The target is a DUF3833 domain-containing protein from a Rhodospirillaceae bacterium. The site of interest is a set of strands and loops where nonpolar side chains lie among charged and polar ones.

Target sequence: MTIEKCTNVPQMFVIEDFFNGKTKAWGMFEDRFGNVRKQFSVDIDGRWDGKVLRLEENFTYIDGELENRIWTIKKEDGNKYKGYADDIIGTALGECGGNTLTWQYDMKIKINDRSINVHFNDRMYLQPEGVLLSKARVSKLGVEIGVVTLTFIKNKPNSAPENYIPSSRQAAFELRPEPIR

We compare a series of variants of this 65-residue minibinder: QEYDAKLTKEELLEEGKIFFGILFEMIREELRKNAGDKEAVAEIKEMRYRLAAARRDFVRRVRAE

Folding the sequences together gives this model.
């Protein structure tokens, strides 16, 4: 048993500390009708160089589809962050306060052969024991499309790095529901 | 942003067409899935009505600009 004096005091969320190294997440997308349309896991390899956090996200969807996204995240004054990725339009904006990160961005998503821009309003809540909970509301034109929920667990560093995947050309979260045809 | 803010009316209307088309396809599938459940169908039709109104308001706003 570890130190018993540790209470449920809220932990300060410092994203570069949490994401430096390997992280695993599991998530789902629910559409506005409450139907689960996507289920996936994400293997995240993060590297903090003292100024820039690079996150490589490798998505595995339950149907076997694969996606990749690479974030470049710069820390600003006042626990604020700016982020960039190939499928992000403009700049993603983040701010930490207490155990919470708010992260907002517009993302180009691909549905079949068409692309649309949607807005993500993501809130992440650091928990004890290296757990991070997040809920992102996805909208366009003021209309909610659905919600992405994720649980992240910070992995212990292992001695075997994953295969090389530092740059994937694109990663897009697809919003196309699995149609009941 | 300069890139995002410079969509033409035509580009905005096309993005809206794609977006609302996706949502109405979801509604059609949901209605089919719940066809025997009168209360579910009524709720889905209410959502359809609200989305149709949102689409009309969107088109009106874009064309008035």
């Amino acid at each position: 048993m570890t130190i018993e004096k540790c209470t449920n005091v809220p932990q300060m969320f410092v994203i570069e500390d949490f994401f430096n190294g390997k992280t695993k997440a599991w998530g789902m997308f629910e559409d506005r009708f409450g139907n689960v349309r996507k289920q996936f896991s994400v293997d995240i390899d993060g590297r903090w160089d003292g100024k820039v956090l690079r996150l490589e996200e490798n998505f595995t969807y339950i149907d076997g589809e694969l996606e990749n996204r690479i974030w470049t995240i710069k820390k600003e004054d006042g626990n604020k962050y700016k982020g960039y990725a190939d499928d992000i339009i403009g700049t993603a904006l983040g701010e930490c306060g207490g155990n919470t990160l708010t992260w907002q961005y517009d993302m180009k998503i691909k549905i079949n052969d068409r692309s649309i821009n949607v807005h993500f309003n993501d809130r992440m809540y650091l928990q004890p024991e290296g757990v991070l909970l997040s809920k992102a509301r996805v909208s366009k034109l003021g209309v909610e499309i659905g919600v992405v929920t994720l649980t992240f667990i910070k992995n212990k560093p292992n001695s075997a790095p994953e295969n090389y995947i530092p740059s994937s050309r694109q990663a897009a979260f697809e919003l196309r529901p699995e149609p009941i045809r | 942003q300069e890139y995002d803010a410079k969509l033409t009316k035509e580009e905005l209307l096309e993005e809206g067409k794609i977006f609302f088309g996706i949502l109405f396809e979801m509604i059609r599938e949901e209605l089919r899935k719940n066809a025997g459940d009168k209360e579910a169908v009524a709720e889905i039709k209410e959502m359809r009505y609200r989305l149709a109104a949102a689409r009309r308001d969107f088109v009106r706003r874009v064309r008035a600009e």

Nothing here is measured: every structure and binding effect is a computational prediction. Each variant is made from the best design so far and judged against it.

The starting design has no reliable pose, so its contacts are unknown. What verdict would you give M to V at position 26, in the binder's first helix?

Prediction: Neutral; binding is about flat. The shorter, branched side chain leaves the pose unresolved, and we keep the starting design.

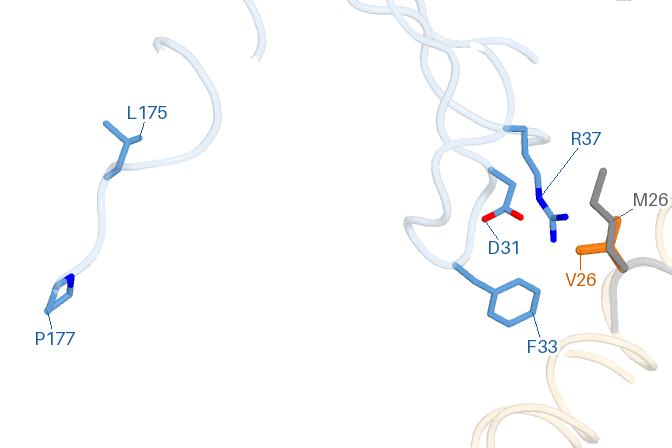
M to V at position 26, with the old side chain gray, the new one orange, and target residues including D31, F33 and R37 blue. Only one of the repeated predictions is pictured each time, with dashes for its possible hydrogen bonds; the discussion ignores those that don't recur across predictions.

Take the same methionine, its partners still unknown. Is M to N at position 26 expected to enhance or reduce affinity?

Prediction: Neither. A polar amide settles the pose no better than valine does, so M26 stays.

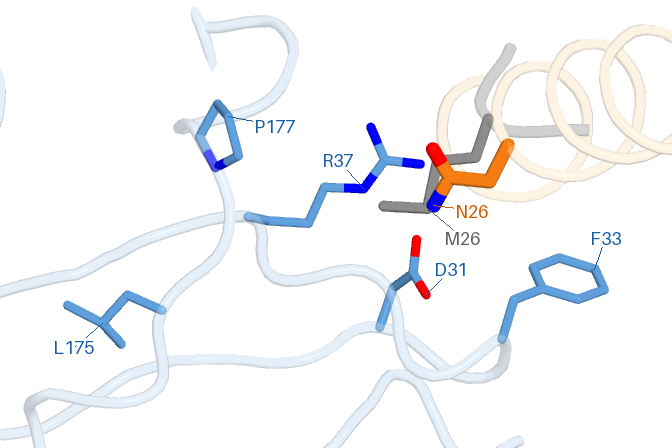
M to N at position 26, with target D31, F33 and R37.

Will the target be bound less tightly after E to A at position 15 and F to K at position 19, two first-helix positions with no assignable contacts?

Prediction: Yes, less tightly. With the pose still uncertain, contacts cannot explain the loss, and neither mutation can be blamed alone. Both are dropped.

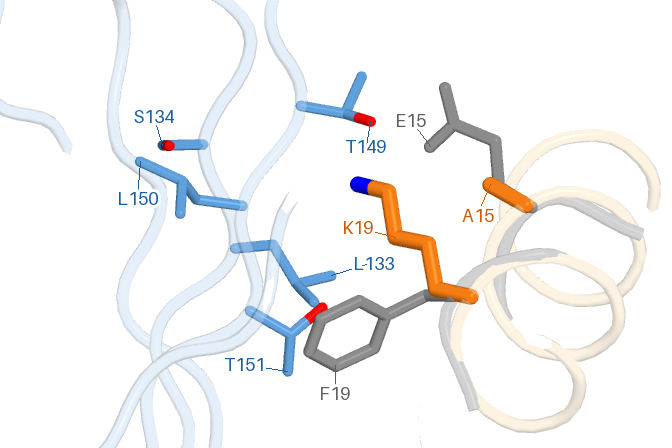
E to A at position 15 and F to K at position 19, the old binder overlaid on the new pose, with target L133, S134 and T149 to T151.

In the model, does E to W at position 14, another first-helix residue without known partners, tighten or loosen the complex?

Prediction: Neither; it is about as tight as before. The large aromatic ring brings no dependable pose, and we keep E14.

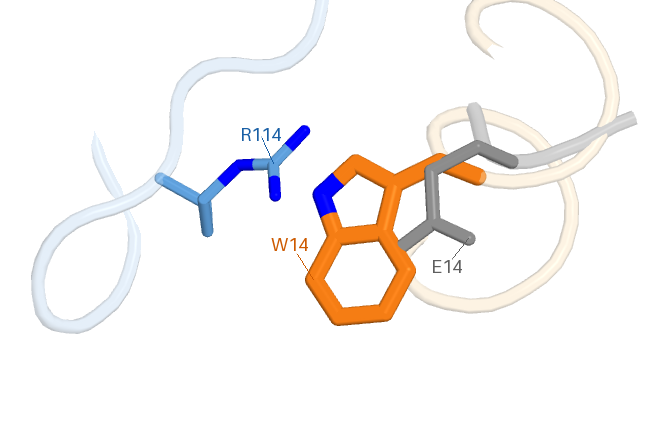
E to W at position 14, with target R114.

Return to the binder's F19, still unplaced against the target. How would F to H at position 19 change engagement?

Prediction: It weakens engagement. No trustworthy pose shows why, though two losses involving polar replacements hint that this position prefers a nonpolar side chain. The starting design stands.

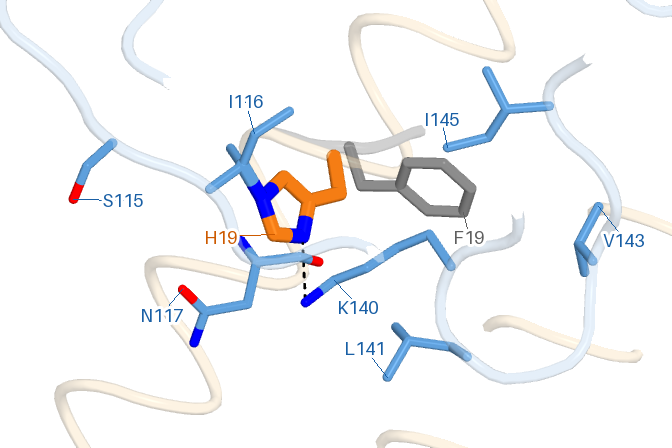
F to H at position 19, with target I116, K140, L141, V143 and I145.

One helical turn along, the binder's L23 also lacks defined contacts. What is your verdict on L to Y at position 23?

Prediction: Favourable; binding goes up. A credible pose appears, with the tyrosine resting against target V143 and hydrogen bonding to the backbone of target E144. A ring tipped with a hydroxyl can do both jobs, which may help locate the helix. This becomes the best design so far.

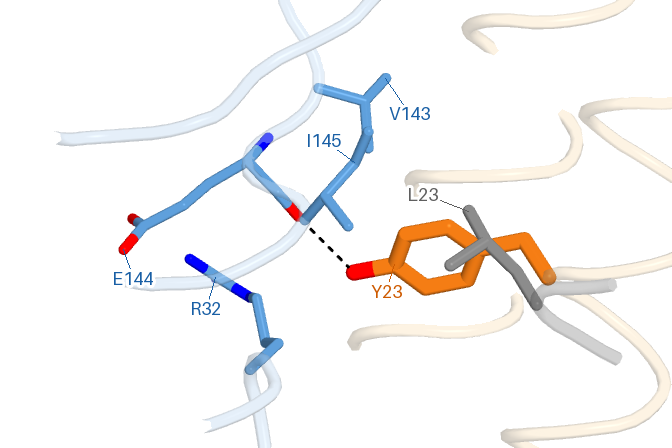
L to Y at position 23, with target R32, V143, E144 and I145.

While that tyrosine holds target V143 and E144, the binder's loop residue E2 only grazes target G90 and T91. Should E to S at position 2, together with Y to L at position 23, enhance or reduce affinity?

Prediction: The pair is expected to enhance it, and both carry forward. The pose shifts, leaving S2 brushing target D106 and L23 brushing target R32 and V143. The binder's Y3 gains a backbone hydrogen bond to target D106, and its F19 meets target L141, while its F20, M47 and L51 lose packing contacts.

Since leucine is restored, only S2 separates this design from the start, so the serine helps in that setting, perhaps by removing a negative charge near target D106. Whether leucine beats tyrosine alongside S2 is untested.

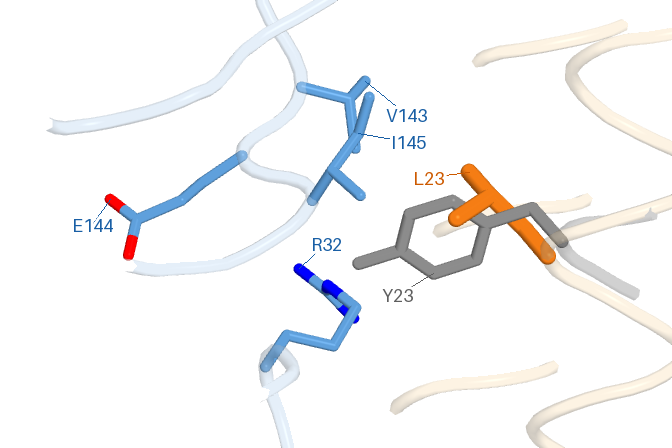
Y to L at position 23, with target R32, V143, E144 and I145.

The binder's Y3 now lies against target I89 and N117 and hydrogen bonds to target D106 and N117. Its first-helix E25 just reaches target N112. Will binding be less tight after Y to M at position 3 and E to D at position 25?

Prediction: Yes, less tight. Neither new residue keeps a stable contact and the pose moves. Binder F20 regains target L141, but binder D4 loses its salt bridge to target K140. Losing the tyrosine is a plausible cause, though the pair does not isolate it. We keep neither.

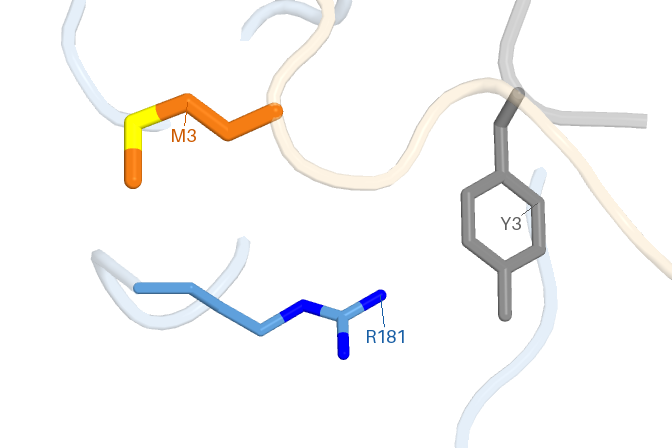
Y to M at position 3, the old binder overlaid on the new pose, with target R181.

In the binder's second helix, A54 makes no lasting contact. Does A to Q at position 54 tighten or loosen the modelled complex?

Prediction: It tightens the complex. Glutamine reaches target V143, probably spanning a gap that alanine's methyl group cannot. Q54 joins the best design so far.

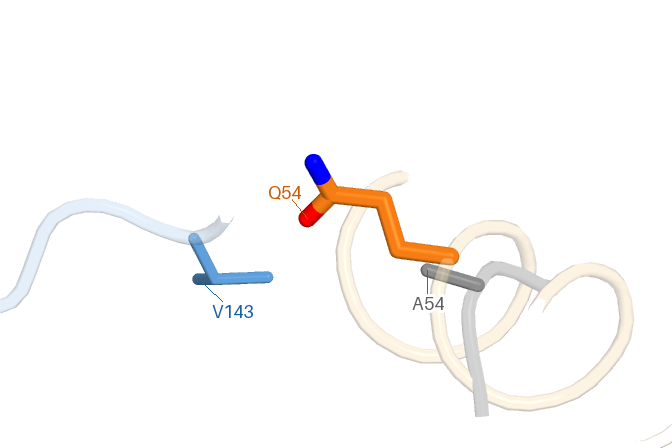
A to Q at position 54, with target V143.

In this design, binder E25 forms a salt bridge with target R114. How would E to F at position 25 change engagement?

Prediction: It weakens engagement. The ring finds no steady partner. Farther off, binder Y3 loses target I89, and binder D4 loses both its bridge to target K140 and its packing against target L141. The cost may lie as much in that loosened loop as in the local charge pair. E25 stays.

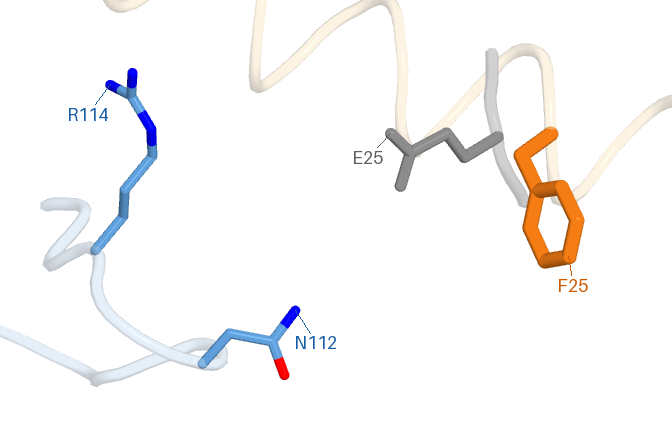
E to F at position 25, with target N112 and R114.

Binder E30, in the first helix, touches the target's F33, hydrogen bonds to its N35 and pairs with its R37, but sits near its negatively charged D31. What verdict would you give E to S at position 30?

Prediction: Neutral; binding is roughly flat. Serine keeps only the bond to target N35, and binder K33 no longer lies close to the like-charged target R37. Lost attraction and relieved repulsion may cancel. We retain E30.

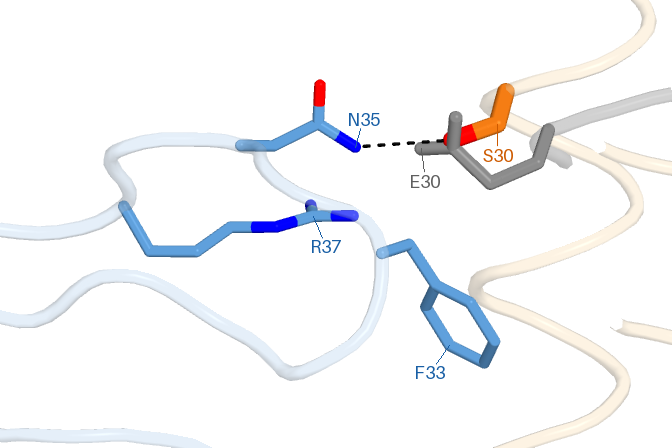
E to S at position 30, with target F33, N35 and R37.

Consider the binder's loop tyrosine alone, with its contacts to target I89, D106 and N117. Is Y to Q at position 3 expected to enhance or reduce affinity?

Prediction: It is expected to reduce it. Glutamine keeps the backbone bond to target D106 and lies against that residue and target I89, but both the packing and the hydrogen bond with target N117 disappear. That suggests the ring and its hydroxyl matter, and Y3 stays.

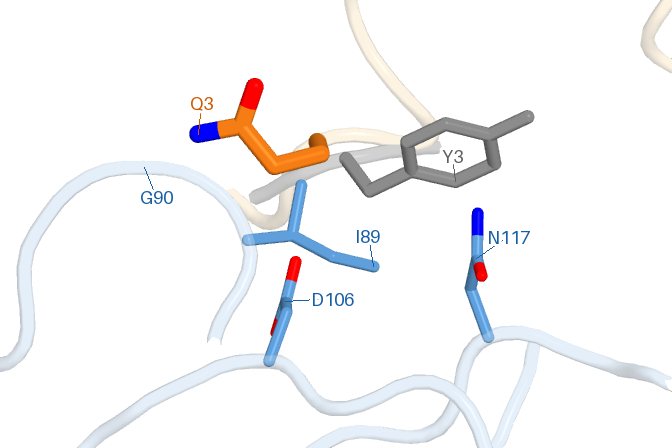
Y to Q at position 3, with target I89, G90, D106 and N117.

Binder F19 now nestles among target I116, K140, L141, V143 and I145. Will the target be held less tightly after F to L at position 19?

Prediction: No, more tightly. Leucine touches the same residues, while binder I18 gains target I116, binder M26 gains target R37, and binder D4 bonds to the backbone of target L141. Binder K33 also leaves the like-charged target R37.

A smaller nonpolar side chain may seat the helix better on this greasy patch, even though binder F20 loses target V143 and binder E25 loses its salt bridge. L19 carries forward.

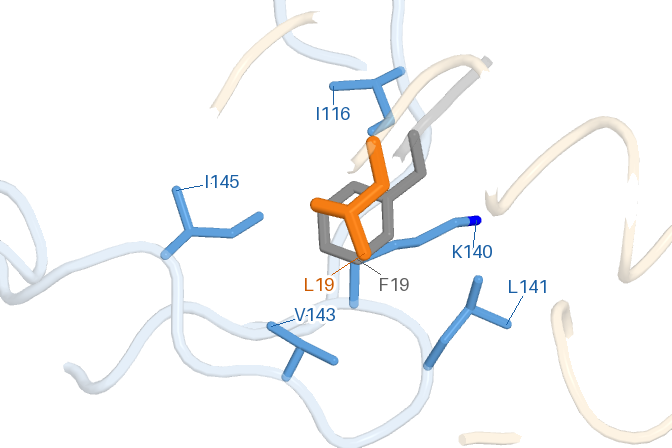
F to L at position 19, with target I116, K140, L141, V143 and I145.

Binder L23 now leans on target R32. In the model, does L to N at position 23 tighten or loosen the complex?

Prediction: It loosens the complex greatly, and no reliable pose remains. Leucine and tyrosine both offer a broad nonpolar surface, whereas a short amide is costly to bury without hydrogen-bond partners, which may explain the collapse. We keep L23.

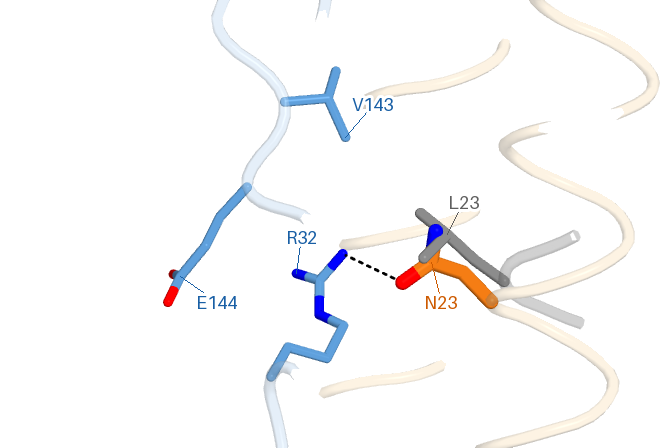
L to N at position 23, with target R32, V143 and E144.

Early in the first helix, binder L12 only skims target L141. How would L to K at position 12 change engagement?

Prediction: It strengthens engagement. Lysine settles against target L141, presumably using its long hydrocarbon stem while its charge stays in water. Binder F20 regains target V143 as binder Q54 leaves it, and binder L19 loses target L141, so the benefit may involve wider repacking. K12 is kept.

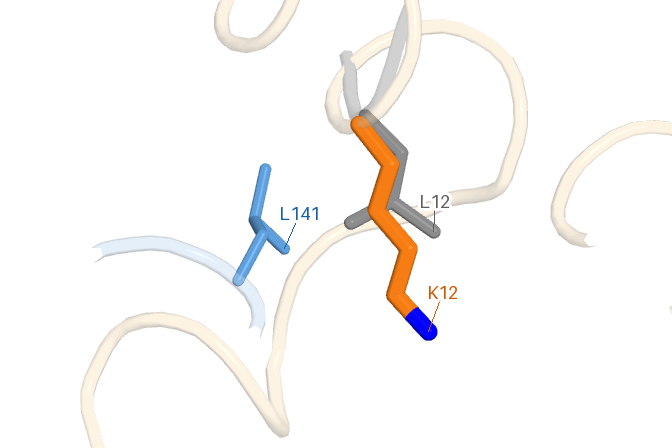
L to K at position 12, with target L141.

Binder I18, in the same helix, rests on target I116. What is your verdict on I to N at position 18?

Prediction: Neutral; binding hardly moves. Asparagine trades that packing for a hydrogen bond to the backbone of target S115, apparently an even exchange. I18 stays.

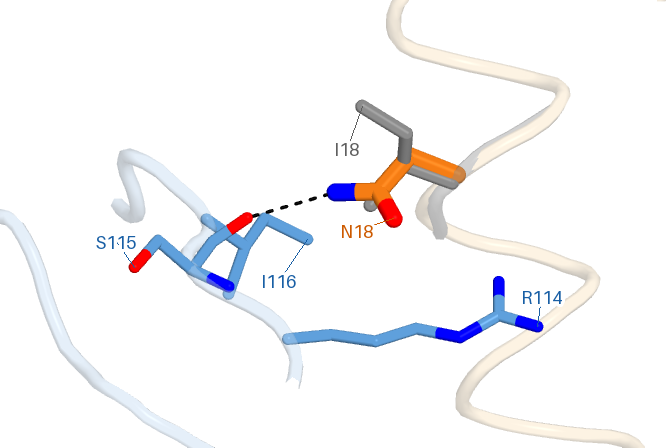
I to N at position 18, with target R114, S115 and I116.

In the binder's loop, Y3 contacts target I89, D106 and N117, while D4 lies against target K140 and L141, forming a salt bridge with the lysine. Should Y to D at position 3, with D to Q at position 4, enhance or reduce affinity?

Prediction: The pair is expected to reduce it. The backbone hydrogen bonds survive and binder S2 gains a bond to target D106, but the contacts with target N117 and the loop's bridge to target K140 vanish. Binder L19 also loses target I116, and binder M26 loses target D31. Either mutation could contribute, and neither is kept.

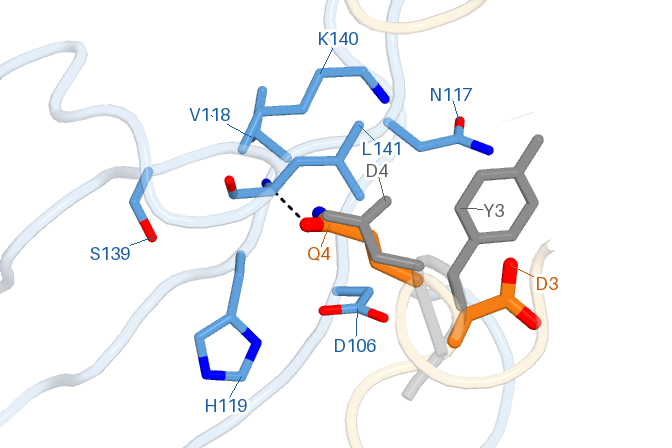
Y to D at position 3 and D to Q at position 4, with target D106, N117, K140 and L141.

The best design overall carries E to S at position 2, L to K at position 12, F to L at position 19 and A to Q at position 54. It is predicted to bind far better than the start, with a confidently modelled interface.

Final sequence: QSYDAKLTKEEKLEEGKILFGILFEMIREELRKNAGDKEAVAEIKEMRYRLAAQRRDFVRRVRAE

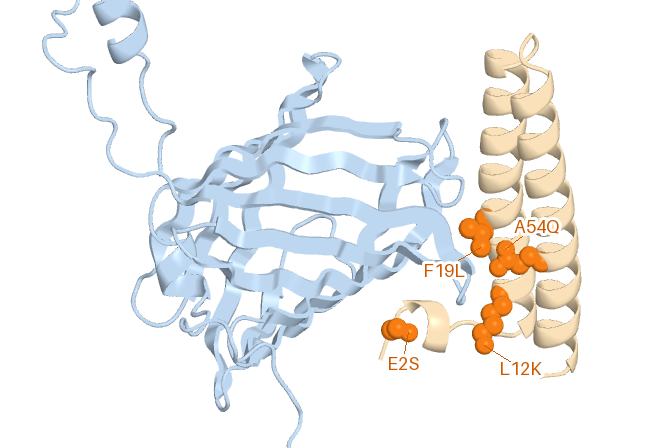
The final complex, target pale blue and binder pale orange, with side chains that differ from the start as orange spheres.

So what does this target want from a binder? The predictions favour a nonpolar face on the first helix: L19 against target I116, V143 and I145, and L23 against target R32. Binder I18, F20, I22, M26 and I27 extend that face, while binder M47 and F58 meet target F33 and L141, though most of these supporting positions go untested. Long polar side chains suit positions 12 and 54, with K12 on target L141 and Q54 ending up hydrogen bonded to target R32.

In the loop, the predictions favour serine at position 2, tyrosine at 3 for target I89 and N117, and probably aspartate at 4 for target K140. Binder E15 also pairs with target K140, and binder E29 and E30 with target R37, although position 30 tolerates serine, just as 18 tolerates asparagine. The changes predicted to hurt are polar replacements at 19, removal of the tyrosine at 3, phenylalanine at 25 and, above all, asparagine at 23.